# Editing a nanobody against an Anaerococcus ATP-cone domain-containing protein

The target, an ATP-cone domain-containing protein from Anaerococcus: MLDLTKLIVEYYQGKNLSIEEIADQMDRAKVEVIENFLDNKLYVKKRNGKIELFDVEKISRSIKNAARNGNIELNTSDISILKNDLEKIIKKNHHRILPTATIKEYVENILEEDGYKKVLESYTSYIKSK

The starting nanobody, numbered sequentially: QVQLVESGGGMVQPGGSLRLSCAASGFRSSVYYMSWVRRAPGKGPEWVSTIDNVWGFTYYADSVKGRFTISRDNAKNTLYLQMNSLKPEDTALYYCARPATGYYNSLDYDYWGQGTQVTVSS

Computed backbone of the complex, before any changes:
Amino acid sequence: MLDLTKLIVEYYQGKNLSIEEIADQMDRAKVEVIENFLDNKLYVKKRNGKIELFDVEKISRSIKNAARNGNIELNTSDISILKNDLEKIIKKNHHRILPTATIKEYVENILEEDGYKKVLESYTSYIKSK
Amino acid sequence: QVQLVESGGGMVQPGGSLRLSCAASGFRSSVYYMSWVRRAPGKGPEWVSTIDNVWGFTYYADSVKGRFTISRDNAKNTLYLQMNSLKPEDTALYYCARPATGYYNSLDYDYWGQGTQVTVSS
Repeated sequence: MLDLTKLIVEYYQGKNLSIEEIADQMDRAKVEVIENFLDNKLYVKKRNGKIELFDVEKISRSIKNAARNGNIELNTSDISILKNDLEKIIKKNHHRILPTATIKEYVENILEEDGYKKVLESYTSYIKSK
Repeated sequence: QVQLVESGGGMVQPGGSLRLSCAASGFRSSVYYMSWVRRAPGKGPEWVSTIDNVWGFTYYADSVKGRFTISRDNAKNTLYLQMNSLKPEDTALYYCARPATGYYNSLDYDYWGQGTQVTVSS
């Protein structure tokens, strides 16, 4: 096997790219190379760097608990709608590793779009306290 | 109702600069990939640039790398394209678009704006 660093240096010789451009390309390549070796499942990257399998049921429980904290009880139909809409927005990106912050933004987006404004307020507060 | 409204086009000399804006409404642009696409006279659509919402990566067609910069302001729900060192071949109608799929250089889009004309001539 050739030295990976040497191959990368050779690839960039004569391309007239700035150090920042090379760094940006390498950051993208790191994510995309790892995703090429993953199965077709979705993963979440925690703030500590740990990568875990995405679990929509864990997210729905978090939303339900946040709603209860704001004195709102979401029924089975509400949860089903929110899970479906979360899966739809996730499918619009090509990455199979998502930061936790991205998942939070997706949840806030679907709560707002689906008209769950009071739940959104509780969710934002709930996530901060965890 | 989703709307994308481009602005900032105009006439400039070769070597000049323009900054395009795209005001999004009816959705949070920050949770989607957002793209710029252009259509030159007599040609089909050409992908220009995409900004990714997950990792913040930016992607550019080879013809514009180093000259164009995509960015967004999430507070204003607005996408930008800074165009520097403009060339006559950059003359086109520029559209803001929301990709339908996760592929950043695909020409498959959910929504398009009306476009803003950029003309580069001496």

All structures and binding outcomes here are computed, and none is measured.

## F57->D

Problem: What happens when the binder's F57, in CDR2, becomes aspartate?

Solution: Predicted binding is stronger, and this design becomes the template. The ring lay against target D27, R28 and V31. Aspartate instead forms a salt bridge with target R28, which apparently outweighs repulsion from nearby E32.

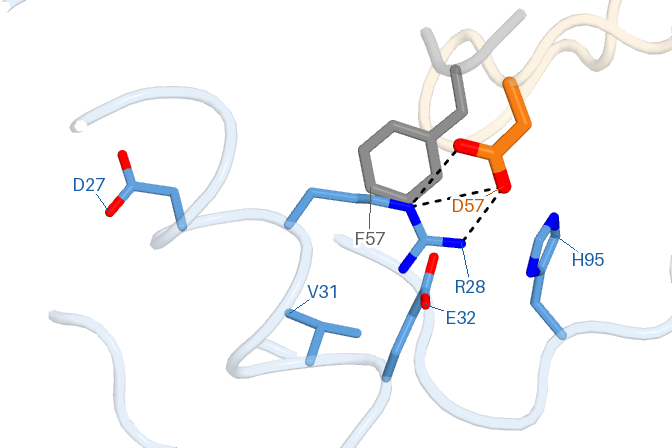
F57->D (old side chain gray, new orange) beside target D27, R28, V31 and E32 (blue). Only one of the repeated predictions is pictured each time, with dashes for its possible hydrogen bonds; a bond that most other predictions lack is treated as absent in the text.

## D52->W

Problem: How does tryptophan fare at CDR2 position 52?

Solution: Predicted binding is far weaker, so the template stays. D52 hydrogen-bonds to target H95, whereas the variant has no reliable pose. The indole may be too bulky here.

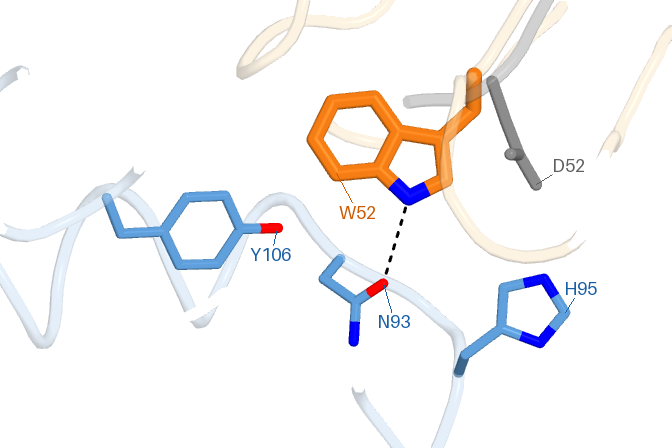
D52->W near target N93, H95 and Y106.

## D57->Y/Y59->E

Problem: What if the CDR2 acid moves from 57 to 59, with tyrosine at 57?

Solution: The pair weakens predicted binding and is dropped. E59 takes over the salt bridge to target R28, and Y57 hydrogen-bonds to that arginine's backbone. However, binder W55 loses its contact with the arginine and its bond to the target's I97 backbone, possibly the greater cost.

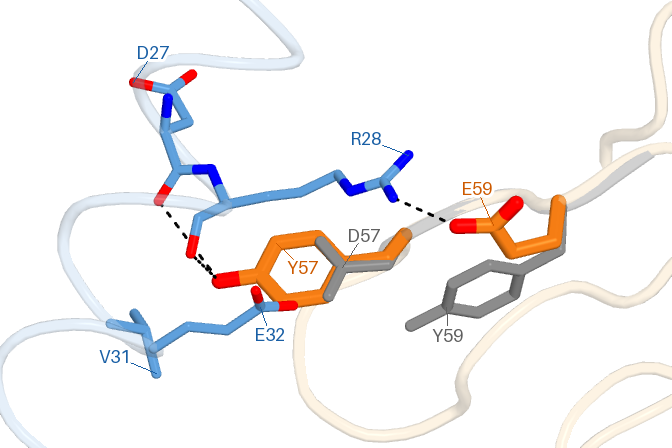
D57->Y/Y59->E near target R28 and E32, with the old binder laid onto the new pose.

## D57->A

Problem: What does alanine do at 57?

Solution: Predicted binding is much weaker, and D57 stays. The salt bridge to target R28 is removed, and no dependable pose emerges. A methyl group presumably replaces neither aspartate's charge nor phenylalanine's broad surface.

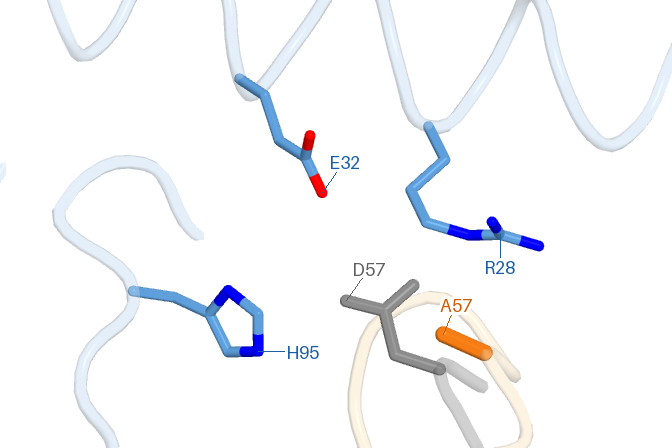
D57->A beside target R28, E32 and H95.

## S30->R/V31->M

Problem: How do two longer CDR1 side chains, arginine and methionine, compare?

Solution: They give weaker predicted binding, and neither is kept. R30 turns a glancing contact with target E105 into a salt bridge, while M31 meets the same helical residues as valine. Meanwhile, binder R28 loses its salt bridge to target E108, so one ion pair may simply come at another's expense.

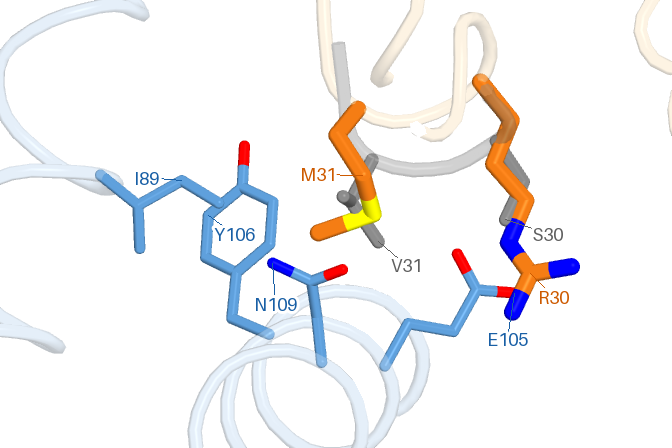
S30->R/V31->M against target I89, E105, Y106 and N109.

## V54->A

Problem: What follows from trimming CDR2's V54 to alanine?

Solution: Predicted binding strengthens, and A54 joins the template. Valine rested against target N93, H95, L98 and P99, which alanine only grazes. The smaller residue may let its neighbors settle: binder N53 gains a hydrogen bond to target N93 and contact with Y106, and binder W55 reaches target K45.

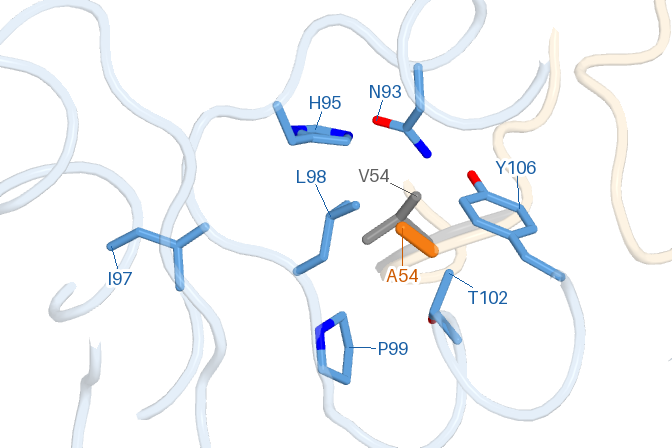
V54->A among target N93, H95, L98 and P99.

## V31->H

Problem: Suppose the binder's V31 becomes histidine. What changes?

Solution: Predicted binding is far weaker, so valine remains. It nestles against target I89, E105, Y106 and N109, while the histidine design cannot be placed confidently. A rigid, polar ring probably fits this helical surface poorly.

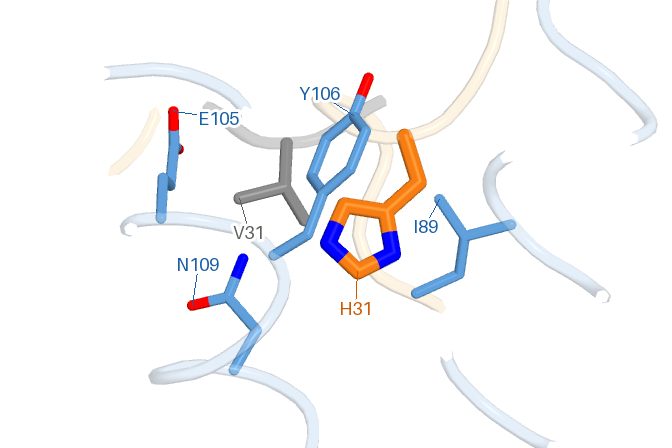
V31->H facing target I89, E105, Y106 and N109.

## Y33->P/D57->F

Problem: What comes of proline in CDR1 together with phenylalanine back at 57?

Solution: Stronger predicted binding makes this the template. Y33 touched target N93 and hydrogen-bonded to H95, whereas P33 leans on target K92. F57 exchanges the salt bridge for contact with target D27, R28, V31 and H95.

Binder Y32 gains contact with target I89 and a hydrogen bond to N109, and the A54 backbone bonds to target T102. Proline may reshape CDR1 favorably, but this design does not separate the two edits.

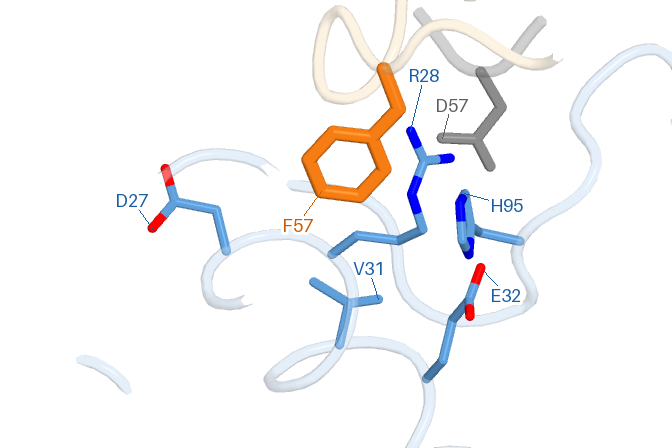
D57->F against target D27, R28, V31 and H95.

## A100->G/Y104->Q

Problem: How does CDR3 respond to glycine at 100 and glutamine at 104?

Solution: Predicted binding is weaker, and the template stands. Where alanine only brushed target K92, G100 makes a backbone hydrogen bond. But Q104 gives up tyrosine's hold on target H94, and binder Y32 and G102 lose hydrogen bonds. Either lost ring contact or added flexibility could be responsible.

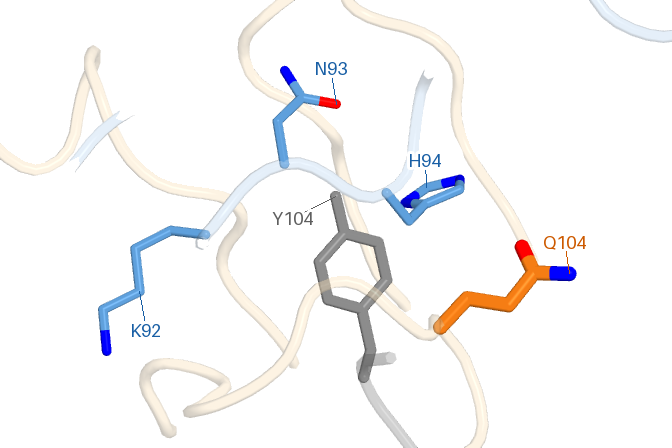
Y104->Q near target K92, N93 and H94.

## Y104->F

Problem: What if Y104 loses only its hydroxyl?

Solution: Predicted binding is about the same, and tyrosine stays. The hydrogen bond to the target's H94 backbone disappears, but the ring still rests on H94. This suggests that the hydroxyl contributes little.

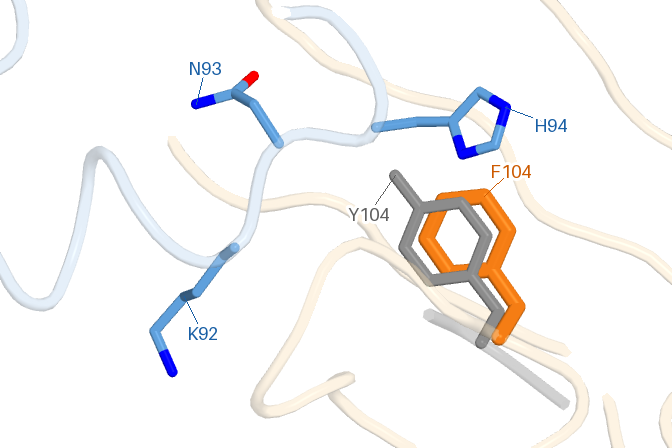
Y104->F near target K92, N93 and H94.

## G102->P

Problem: What does proline do in place of CDR3's G102?

Solution: It weakens predicted binding and is set aside. Glycine's backbone bonds to target H94 and to the K91 backbone. Proline touches target K92 and keeps the H94 bond, but lacks an amide hydrogen, which probably explains the missing K91 bond. Binder P33, Y59 and Y104 also lose interactions.

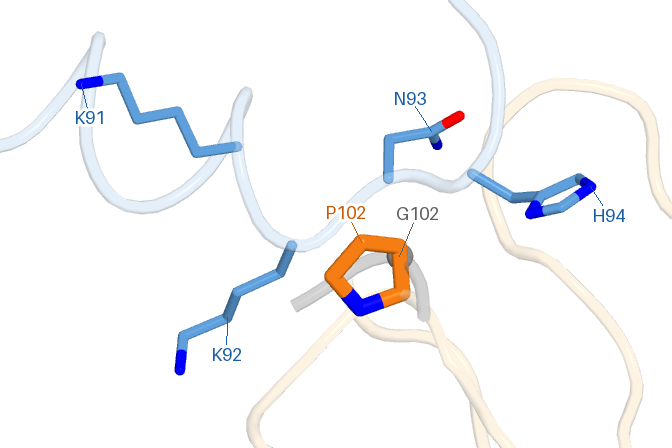
G102->P beside target K91, K92 and H94.

## D52->Y/P99->W

Problem: How do aromatics fare at CDR2 position 52 and CDR3 position 99?

Solution: Predicted binding is far weaker, and both are discarded. In the template, D52 skims target H95 and the binder's P99 backbone bonds to target K92. The variant yields no trustworthy pose. Crowding would fit the D52->W result, though either edit could contribute.

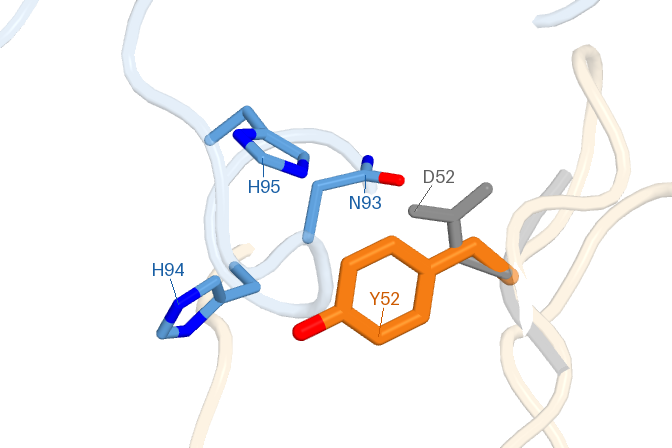
D52->Y near target N93, H94 and H95, with the variant laid onto the template's pose.

## N53->L/A100->W

Problem: What about leucine at CDR2 position 53 with tryptophan at CDR3 position 100?

Solution: Much weaker predicted binding leaves the template unchanged. Leucine cannot reproduce N53's hydrogen bond to target Y106, and tryptophan adds bulk beside target K91 and K92. Without a reliable pose, both explanations remain tentative.

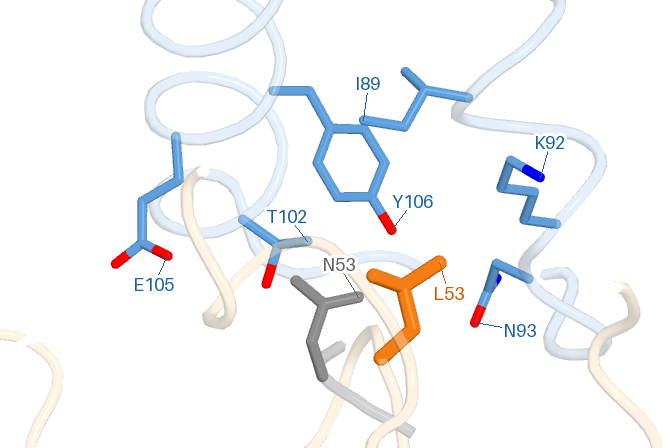
N53->L near target N93, T102 and Y106.

## T58->E

Problem: What does an acid do at CDR2 position 58, near target R28?

Solution: Predicted binding barely changes, so T58 stays. Both residues bond to that arginine through their backbone, and glutamate adds no salt bridge. The side chain therefore seems to matter little.

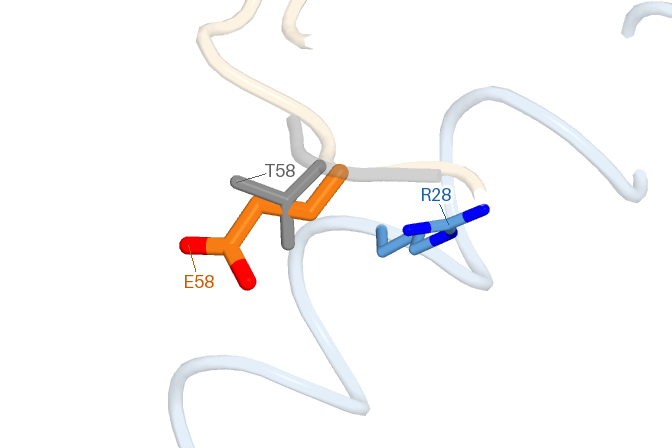
T58->E beside target R28.

## Y59->R/P99->D

Problem: What results from a positive charge in CDR2 and a negative one in CDR3?

Solution: Predicted binding is far weaker, and neither edit is kept. Y59 touched target R28 and H94 and hydrogen-bonded to H95. R59 pairs with target E32 but sits near the like-charged target R28. D99 loses the backbone bond to target K92, and binder Y32 loses its bonds to target N109 and E113. Repulsion and lost bonds plausibly outweigh the new salt bridge.

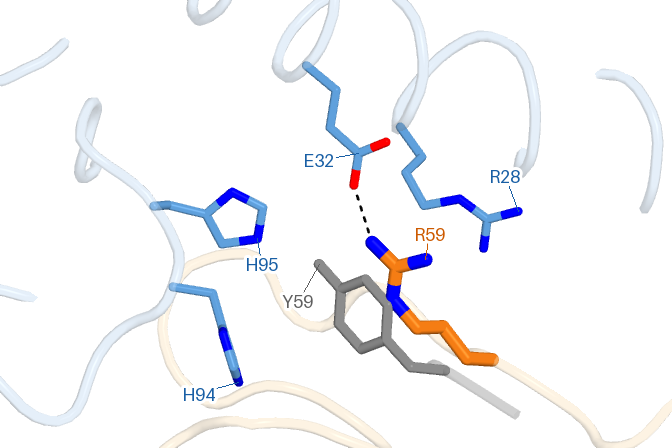
Y59->R among target R28, E32, H94 and H95.

## G102->E

Problem: How does glutamate fare at 102, near the target's lysines?

Solution: It makes predicted binding much weaker, so glycine remains. The backbone bond to target H94 survives, but the one to K91 goes, and no salt bridge forms. Since proline loses the same bond, this loop may need a shape that glycine adopts most easily.

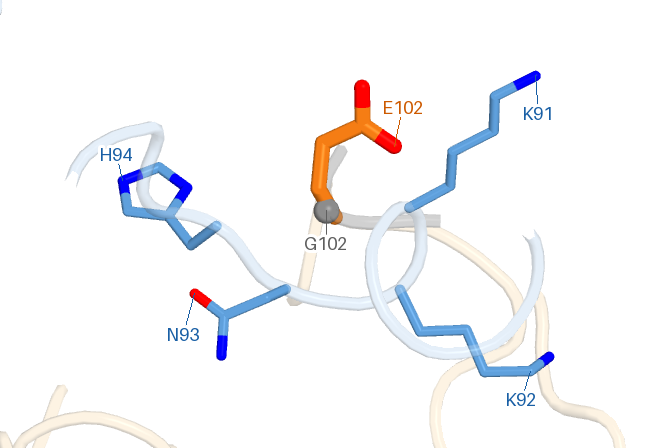
G102->E beside target K91, K92 and H94.

## F57->W

Problem: What happens with a larger ring at 57?

Solution: Predicted binding is essentially unchanged, and F57 stays. Tryptophan covers target R28, V31 and H95 as phenylalanine does, but misses D27. Either ring appears to supply enough surface.

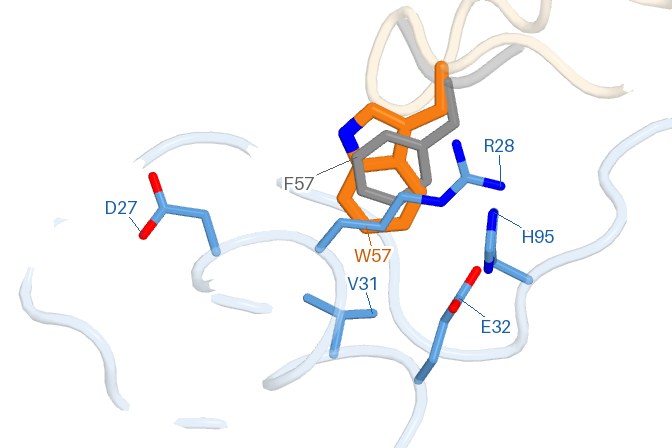
F57->W near target D27, R28, V31 and H95.

## What this target wants

The best design carries Y33->P/V54->A, with the original F57 restored: QVQLVESGGGMVQPGGSLRLSCAASGFRSSVYPMSWVRRAPGKGPEWVSTIDNAWGFTYYADSVKGRFTISRDNAKNTLYLQMNSLKPEDTALYYCARPATGYYNSLDYDYWGQGTQVTVSS

Its predicted binding is far stronger than the starting nanobody's, and its interface is modelled with confidence.

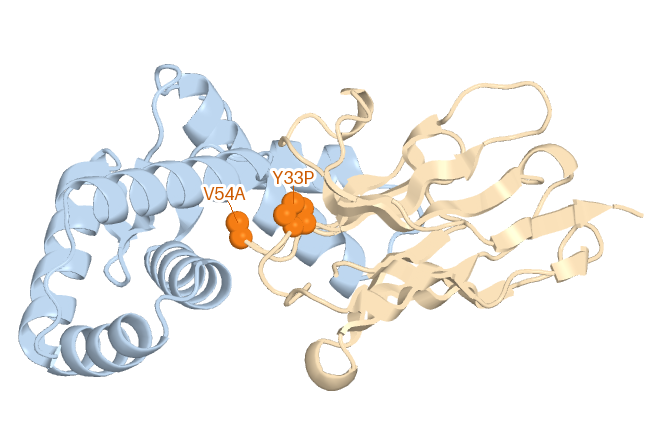
The final complex, target pale blue and binder pale orange, with Y33->P/V54->A as orange spheres.

In CDR1, the predictions favor valine at 31 and a Y32 that reaches target I89, K92, N109 and E113. P33 accompanies that arrangement, though it is never tested alone. Binder R28 pairs with target E112.

In CDR2, they favor compact D52, N53 bonded to target Y106, and a small residue at 54. Aromatic W55, F57 and Y59 then cover the surface around target R28, V31 and H95. Position 57 accepts phenylalanine or tryptophan, and aspartate beats phenylalanine in the starting design, but alanine fares badly.

In CDR3, they favor glycine at 102, backbone bonds to target K91, K92 and H94, and a ring at 104 against H94. Binder D110 pairs with target K92.

The predictions argue against bulk at binder position 52, histidine at 31, proline or glutamate at 102, and new salt bridges that come at the cost of established contacts.